# Single-residue changes in a minibinder against a DUF5069 domain-containing protein

The target was a DUF5069 domain-containing protein from Nitrospinaceae.

Target sequence: MQEVLDLNIRNPRQPRDSWAGMVWIPRMADKARAARVGTLGEFMYPCPMDKIILGCLKLDAGKFGDLAEKLSDEELSSWFQDHLKNAPENEIEKANQALLTKQPDTPEKWEKFYAIRDELAPDRTDINTWAALIELEENQA

Starting binder sequence: EEEMIMNIRTERGGKTYTYDIRIREDKDGNLTFEVISNDPERAAVLKEKVARLLRADPDIAPFEFRKMFREFEDEMDQ

The two are predicted to dock like this:
Amino acid sequence: MQEVLDLNIRNPRQPRDSWAGMVWIPRMADKARAARVGTLGEFMYPCPMDKIILGCLKLDAGKFGDLAEKLSDEELSSWFQDHLKNAPENEIEKANQALLTKQPDTPEKWEKFYAIRDELAPDRTDINTWAALIELEENQA
Amino acid sequence: EEEMIMNIRTERGGKTYTYDIRIREDKDGNLTFEVISNDPERAAVLKEKVARLLRADPDIAPFEFRKMFREFEDEMDQ
Repeated sequence: MQEVLDLNIRNPRQPRDSWAGMVWIPRMADKARAARVGTLGEFMYPCPMDKIILGCLKLDAGKFGDLAEKLSDEELSSWFQDHLKNAPENEIEKANQALLTKQPDTPEKWEKFYAIRDELAPDRTDINTWAALIELEENQA
Repeated sequence: EEEMIMNIRTERGGKTYTYDIRIREDKDGNLTFEVISNDPERAAVLKEKVARLLRADPDIAPFEFRKMFREFEDEMDQ
């Protein structure tokens, strides 16, 4: 029996947490479960980063949510080990890089990115990916 | 055909407020959304703010929503 986090008062698991070698999946499961019971808080499901991973998994947000609602973490992790067992090794790493290195792709998006980062921690000029910005925000709480 | 969900619960001034936001995009790219709250005035104000925010860049919308939402709640407390 899998407990569902109340994301009004807690953060989901970190972007880099992984199942079956692919990042983000534990975080996405936390969000999908919370959405089903009305405790998603200010998080969004699916968000743009969820869609990247869902595309790599060849699942839509509804199907992923059904799996996460029905299965425990242990069962869900095993399900993904089986789901990805025939995936080429480089496809999992490609998904991880797509997620972890995603950046703003226009000057306007960069300006908005920097405004957010500078409000949170203006001295952290080493942060330049969406995943790192999420980590910055959630580890300061 | 995806539906984006947010469901928020806050406590302000000893009262619990709930907000459910659902945003749908049809196959033509048209956005529709609903904002439901246990406080009708808050629902109406938030709906207007969400409408303006939906024209924002999807990549940063989660960060912009949280900023807007916190300002919205401070405004309603006044």

All structures and binding effects reported here were predicted computationally, not measured in a laboratory.

1. The first mutant changed binder Arg66 to Lys, and its predicted binding was on par with that of the starting design. Arg66, in the second helix, had packed against target Glu42 and formed a salt bridge with target Glu137. Lysine kept the bridge but lost the packing, apparently at little cost. The change was not retained.

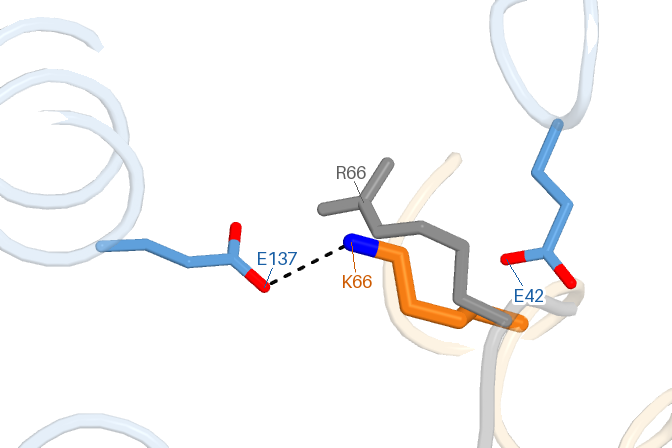
Binder Arg66 to Lys near target Glu42 and Glu137, with the old side chain gray, the new one orange and target residues blue. These views use one predicted model apiece and draw its polar contacts as dashes; some don't hold up in repeat predictions, and the text doesn't count them.

2. With Met4 changed to Leu, the binder was predicted to bind just like the best design so far. Both side chains lay against target Met44 from the binder's first strand, as might be expected of two similarly sized hydrophobic residues. Met4 stayed.

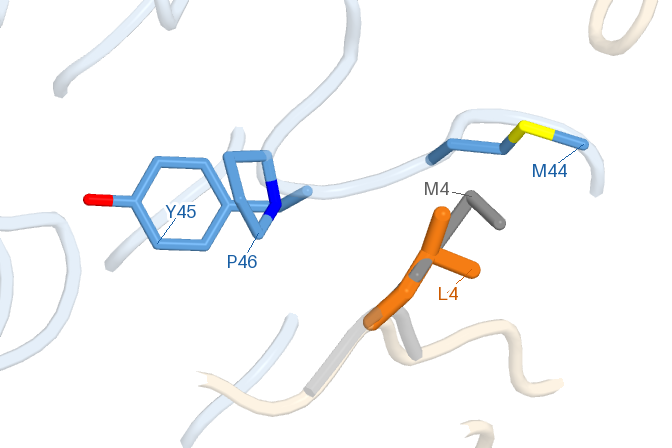
Binder Met4 to Leu, with target Met44, Tyr45 and Pro46.

3. Changing Arg9 to Glu left the binder equally potent in the prediction. The charge reversal removed a salt bridge to target Asp6, while this strand residue kept its backbone hydrogen bond to target Asn8. The bridge therefore seemed to contribute little. Arg9 stayed.

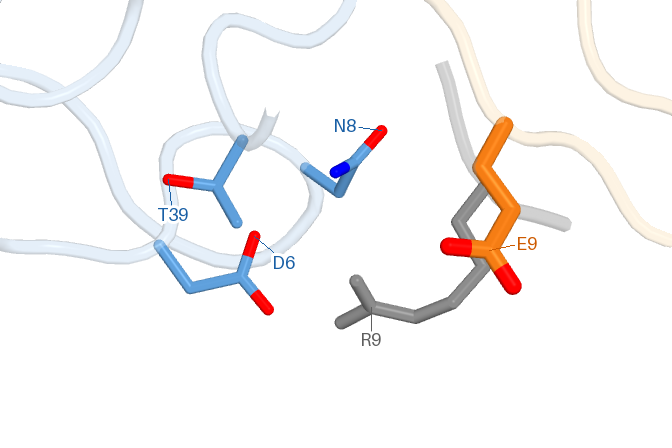
Binder Arg9 to Glu, with target Asp6, Asn8 and Thr39.

4. Compared with the best design so far, the mutant carrying Phe63 to Lys showed a loss of predicted affinity. From the second helix, Phe63 had rested on a hydrophobic patch formed by target Ile116, Trp130, Leu133 and Ile134. The mutant could not be placed reliably on the target, but a charged side chain probably suited this patch poorly. The change was discarded.

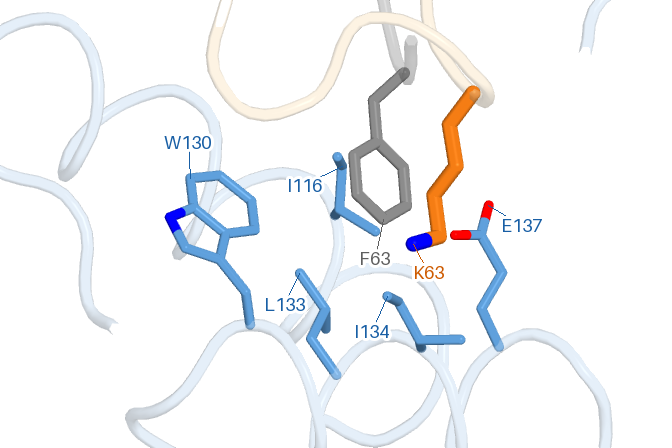
Binder Phe63 to Lys, with target Ile116, Trp130, Leu133, Ile134 and Glu137.

5. Changing Glu64 to Asn brought a large decline in predicted binding. Glu64 had only grazed target Lys112, and the mutant's position on the target was uncertain, so the contacts did not explain the loss. Asparagine is short and forms helices poorly, which may have unsettled the second helix. Glu64 stayed.

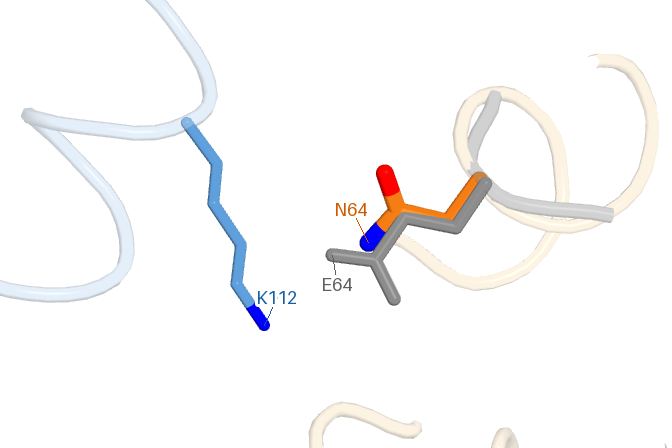
Binder Glu64 to Asn, with target Lys112.

6. Changing binder Ala61 to Glu made for a better binder in the model. The alanine, in the loop before the second helix, had made only marginal contact with target Met44. Glutamate reached further, forming a salt bridge with target Lys102 and packing against target Trp130. Nearby, binder Asp59 gained contact with target Pro48 and a bridge to Lys51, and binder Ile60 met target Met44, although binder Arg9 lost its bridge. An added acid plausibly suited this lysine-rich surface. The mutant became the best design so far.

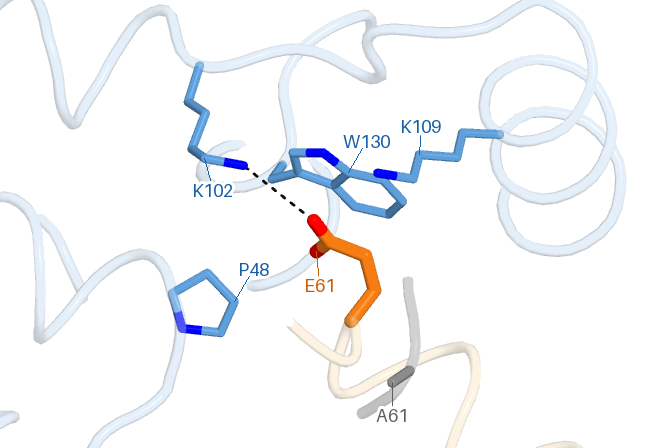
Binder Ala61 to Glu, with target Pro48, Lys102, Lys109 and Trp130.

7. The next mutant changed Asp59 to Arg, and its computed binding matched that of the best design so far. This loop residue gave up target Pro48 and the bridge to Lys51, but gained a bridge to target Asp105 and a backbone hydrogen bond to Lys109. With partners of both charges within reach, one set of contacts apparently compensated for the other. Asp59 stayed.

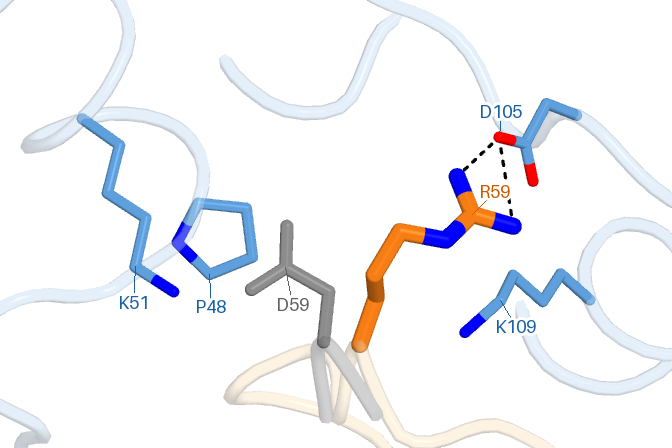
Binder Asp59 to Arg, with target Pro48, Lys51, Asp105 and Lys109.

8. With Pro62 changed to Glu, the design was predicted to be a far stronger binder. Proline, at the start of the second helix, had packed against target Met44 and Pro48. Glutamate formed a salt bridge with target Lys31, hydrogen-bonded to the backbone of Met44 and packed against Phe43 and Cys47. Binder Glu61 also gained contact with target Pro48 and a bridge to Lys109. The improvement probably came from polar bonds that proline's ring could not make. This mutant, which retained Glu61, became the best design so far.

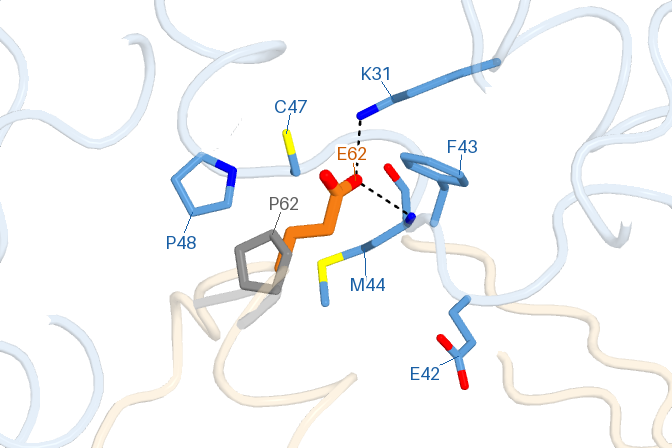
Binder Pro62 to Glu, with target Lys31, Glu42, Phe43, Met44, Cys47 and Pro48.

9. Changing Glu64 to Lys rendered the binder far less potent in the prediction. By this stage Glu64 packed against target Lys109 and Lys112 and formed a salt bridge with the latter, whereas lysine held no stable contact. Bridges from binder Asp57, Asp59 and Glu61 to target Lys109, Lys51 and Lys102, respectively, also disappeared. Repulsion from the target's lysines may have displaced the neighboring binder loop. The change was discarded.

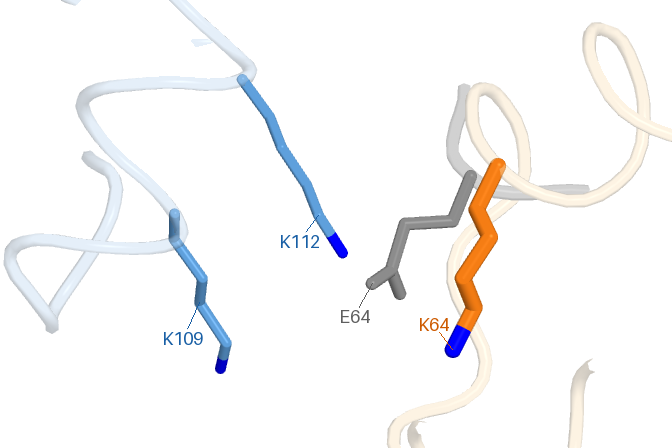
Binder Glu64 to Lys, with target Lys109 and Lys112.

10. Relative to the best design so far, the mutant carrying Asn7 to Tyr showed a loss of computed affinity. From the first strand, Asn7 had hydrogen-bonded to the backbone of target Ala35, Thr39 and Leu40. Tyrosine lost these bonds and the packing against Leu40, keeping only contact with target Gly38 and a backbone bond to Gly41. Its ring was probably too bulky to bring a polar group close to this stretch of backbone. Asn7 stayed.

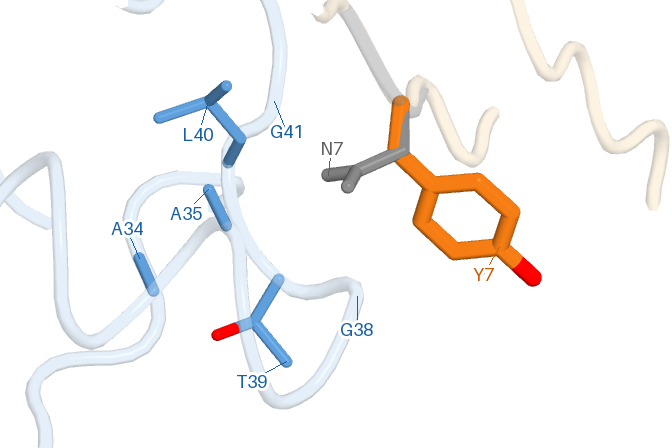
Binder Asn7 to Tyr, with target Ala34, Ala35 and Gly38 through Gly41.

11. Changing Glu64 to Ile produced no clear shift in predicted binding. Isoleucine lost the bridge to target Lys112 but still packed against Lys109 and Lys112, and also reached target Trp130. A negative charge was thus dispensable. Taken with the asparagine and lysine mutants, this suggested that the position needed a side chain able to lie along the target's lysines without repelling them. Glu64 stayed.

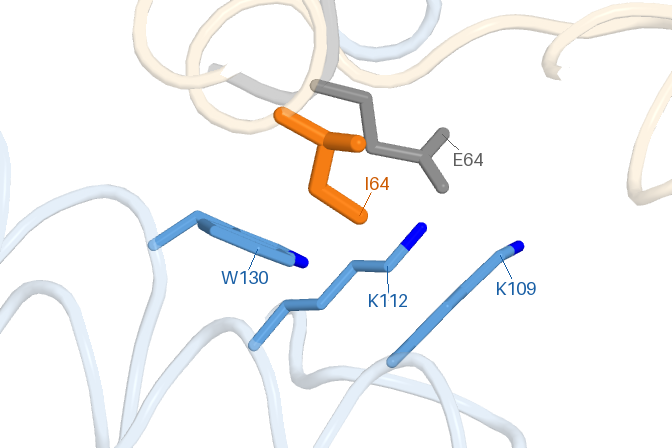
Binder Glu64 to Ile, with target Lys109, Lys112 and Trp130.

12. Changing Asn7 to Thr made for an essentially unchanged binder in the model. Threonine hydrogen-bonded to the backbone of target Gly38, Thr39 and Leu40, exchanging the Ala35 partner for Gly38, and kept the backbone bond to Gly41. Unlike tyrosine, a second small polar residue could apparently do the work of asparagine. The change was not retained.

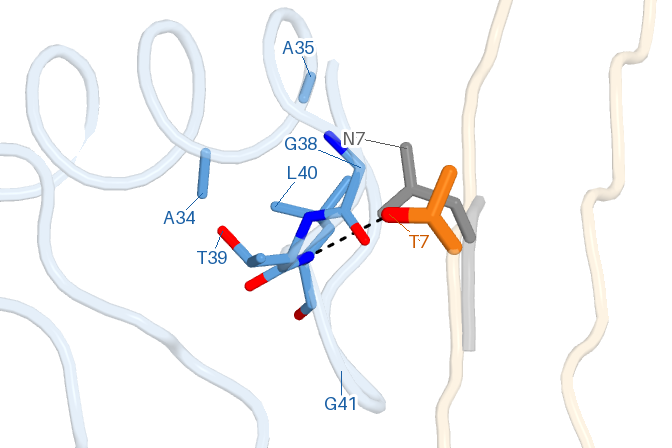
Binder Asn7 to Thr, with target Ala34, Ala35 and Gly38 through Gly41.

13. The next mutant returned Glu61 to Ala, and its predicted binding was far weaker than that of the best design so far. Glutamate had bridged target Lys102 and Lys109 and packed against Pro48, Lys109 and Trp130, while alanine merely brushed Pro48. Glu61 therefore appeared to remain important with Glu62 present, despite lying near the like charge of target Asp105. It was kept.

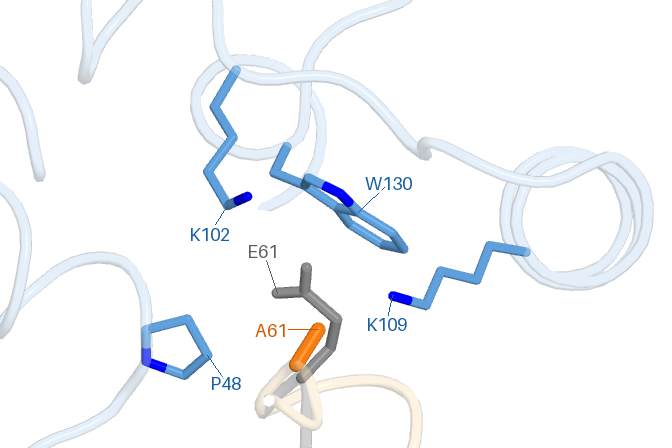
Binder Glu61 to Ala, with target Pro48, Lys102, Lys109 and Trp130.

14. With Glu61 changed to Tyr, the design was predicted to be a much weaker binder. Tyrosine packed against target Met44 and Pro48 but lost both lysine bridges and the contact with Trp130. Binder Asp57 and Asp59 lost their bridges too. Since a small and a large neutral residue both fared poorly, the negative charge probably mattered more than bulk. Glu61 stayed.

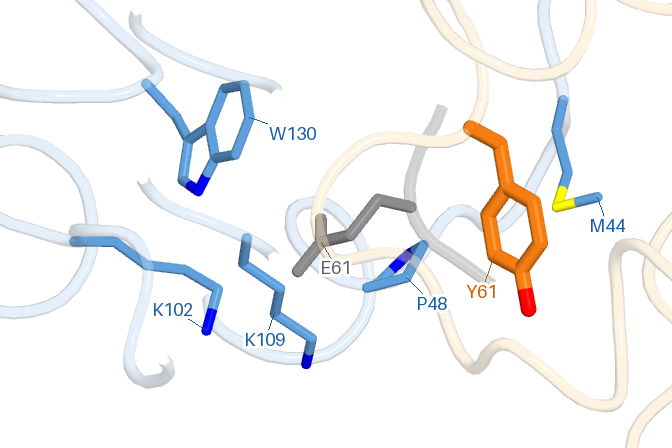
Binder Glu61 to Tyr, with target Met44, Pro48, Lys102, Lys109 and Trp130.

15. Changing Met4 to Arg rendered the binder more potent in the prediction. Methionine had packed against target Met44, whereas arginine lay against target Pro46 and brought its positive charge near target Lys51. The new packing may have helped, but the contacts did not clearly account for the gain, given the potential repulsion. The mutant became the best design so far.

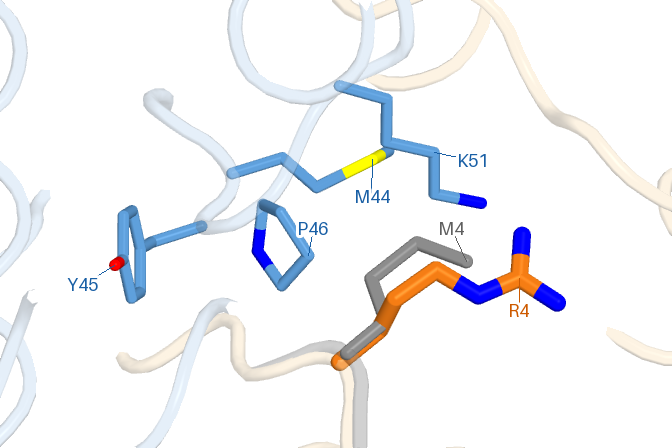
Binder Met4 to Arg, with target Met44, Tyr45, Pro46 and Lys51.

16. Compared with the best design so far, the mutant carrying Arg66 to Met showed little change in predicted affinity. Methionine lost the bridge to target Glu137, kept the packing against Glu42 and added Phe43, while binder Phe69 also met target Glu42. Together with the lysine mutant, this suggested that either a salt bridge or packing sufficed here. Arg66 stayed.

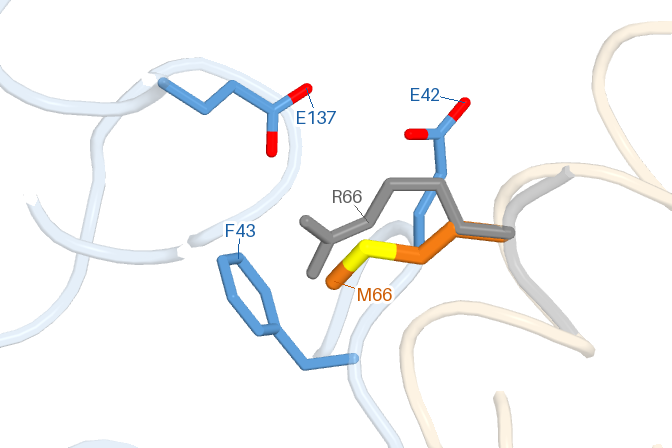
Binder Arg66 to Met, with target Glu42, Phe43 and Glu137.

The best design overall was mutant 15, which combined Met4 to Arg, Ala61 to Glu and Pro62 to Glu. It was predicted to bind far better than the starting design, and its interface was modelled with confidence.

Final binder sequence: EEERIMNIRTERGGKTYTYDIRIREDKDGNLTFEVISNDPERAAVLKEKVARLLRADPDIEEFEFRKMFREFEDEMDQ

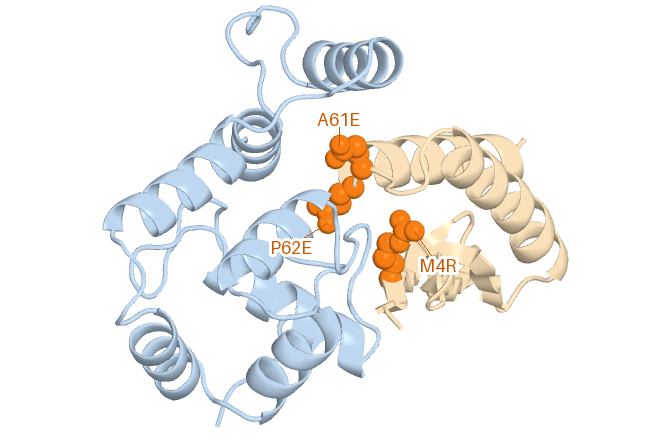
The final complex, with the target pale blue, the binder pale orange and the side chains that differ from the start as orange spheres.

The predictions favored a binder whose interface centered on positions 61 to 64. They preferred glutamate at 61, bridging target Lys102 and Lys109, and at 62, reaching target Lys31 and the backbone of Met44. They favored phenylalanine at 63, on the hydrophobic patch around target Trp130, and glutamate or isoleucine at 64, against target Lys112. In the first strand, which paired with the target backbone at Gly41 and Tyr45, they favored a small hydrogen-bonding residue at 7 and, for less clear reasons, arginine at 4. Binder positions 9, 59 and 66 tolerated the changes of charge tried, so not every salt bridge needed preserving. The predictions argued against tyrosine at 7, alanine or tyrosine at 61, proline at 62, lysine at 63, and asparagine or lysine at 64.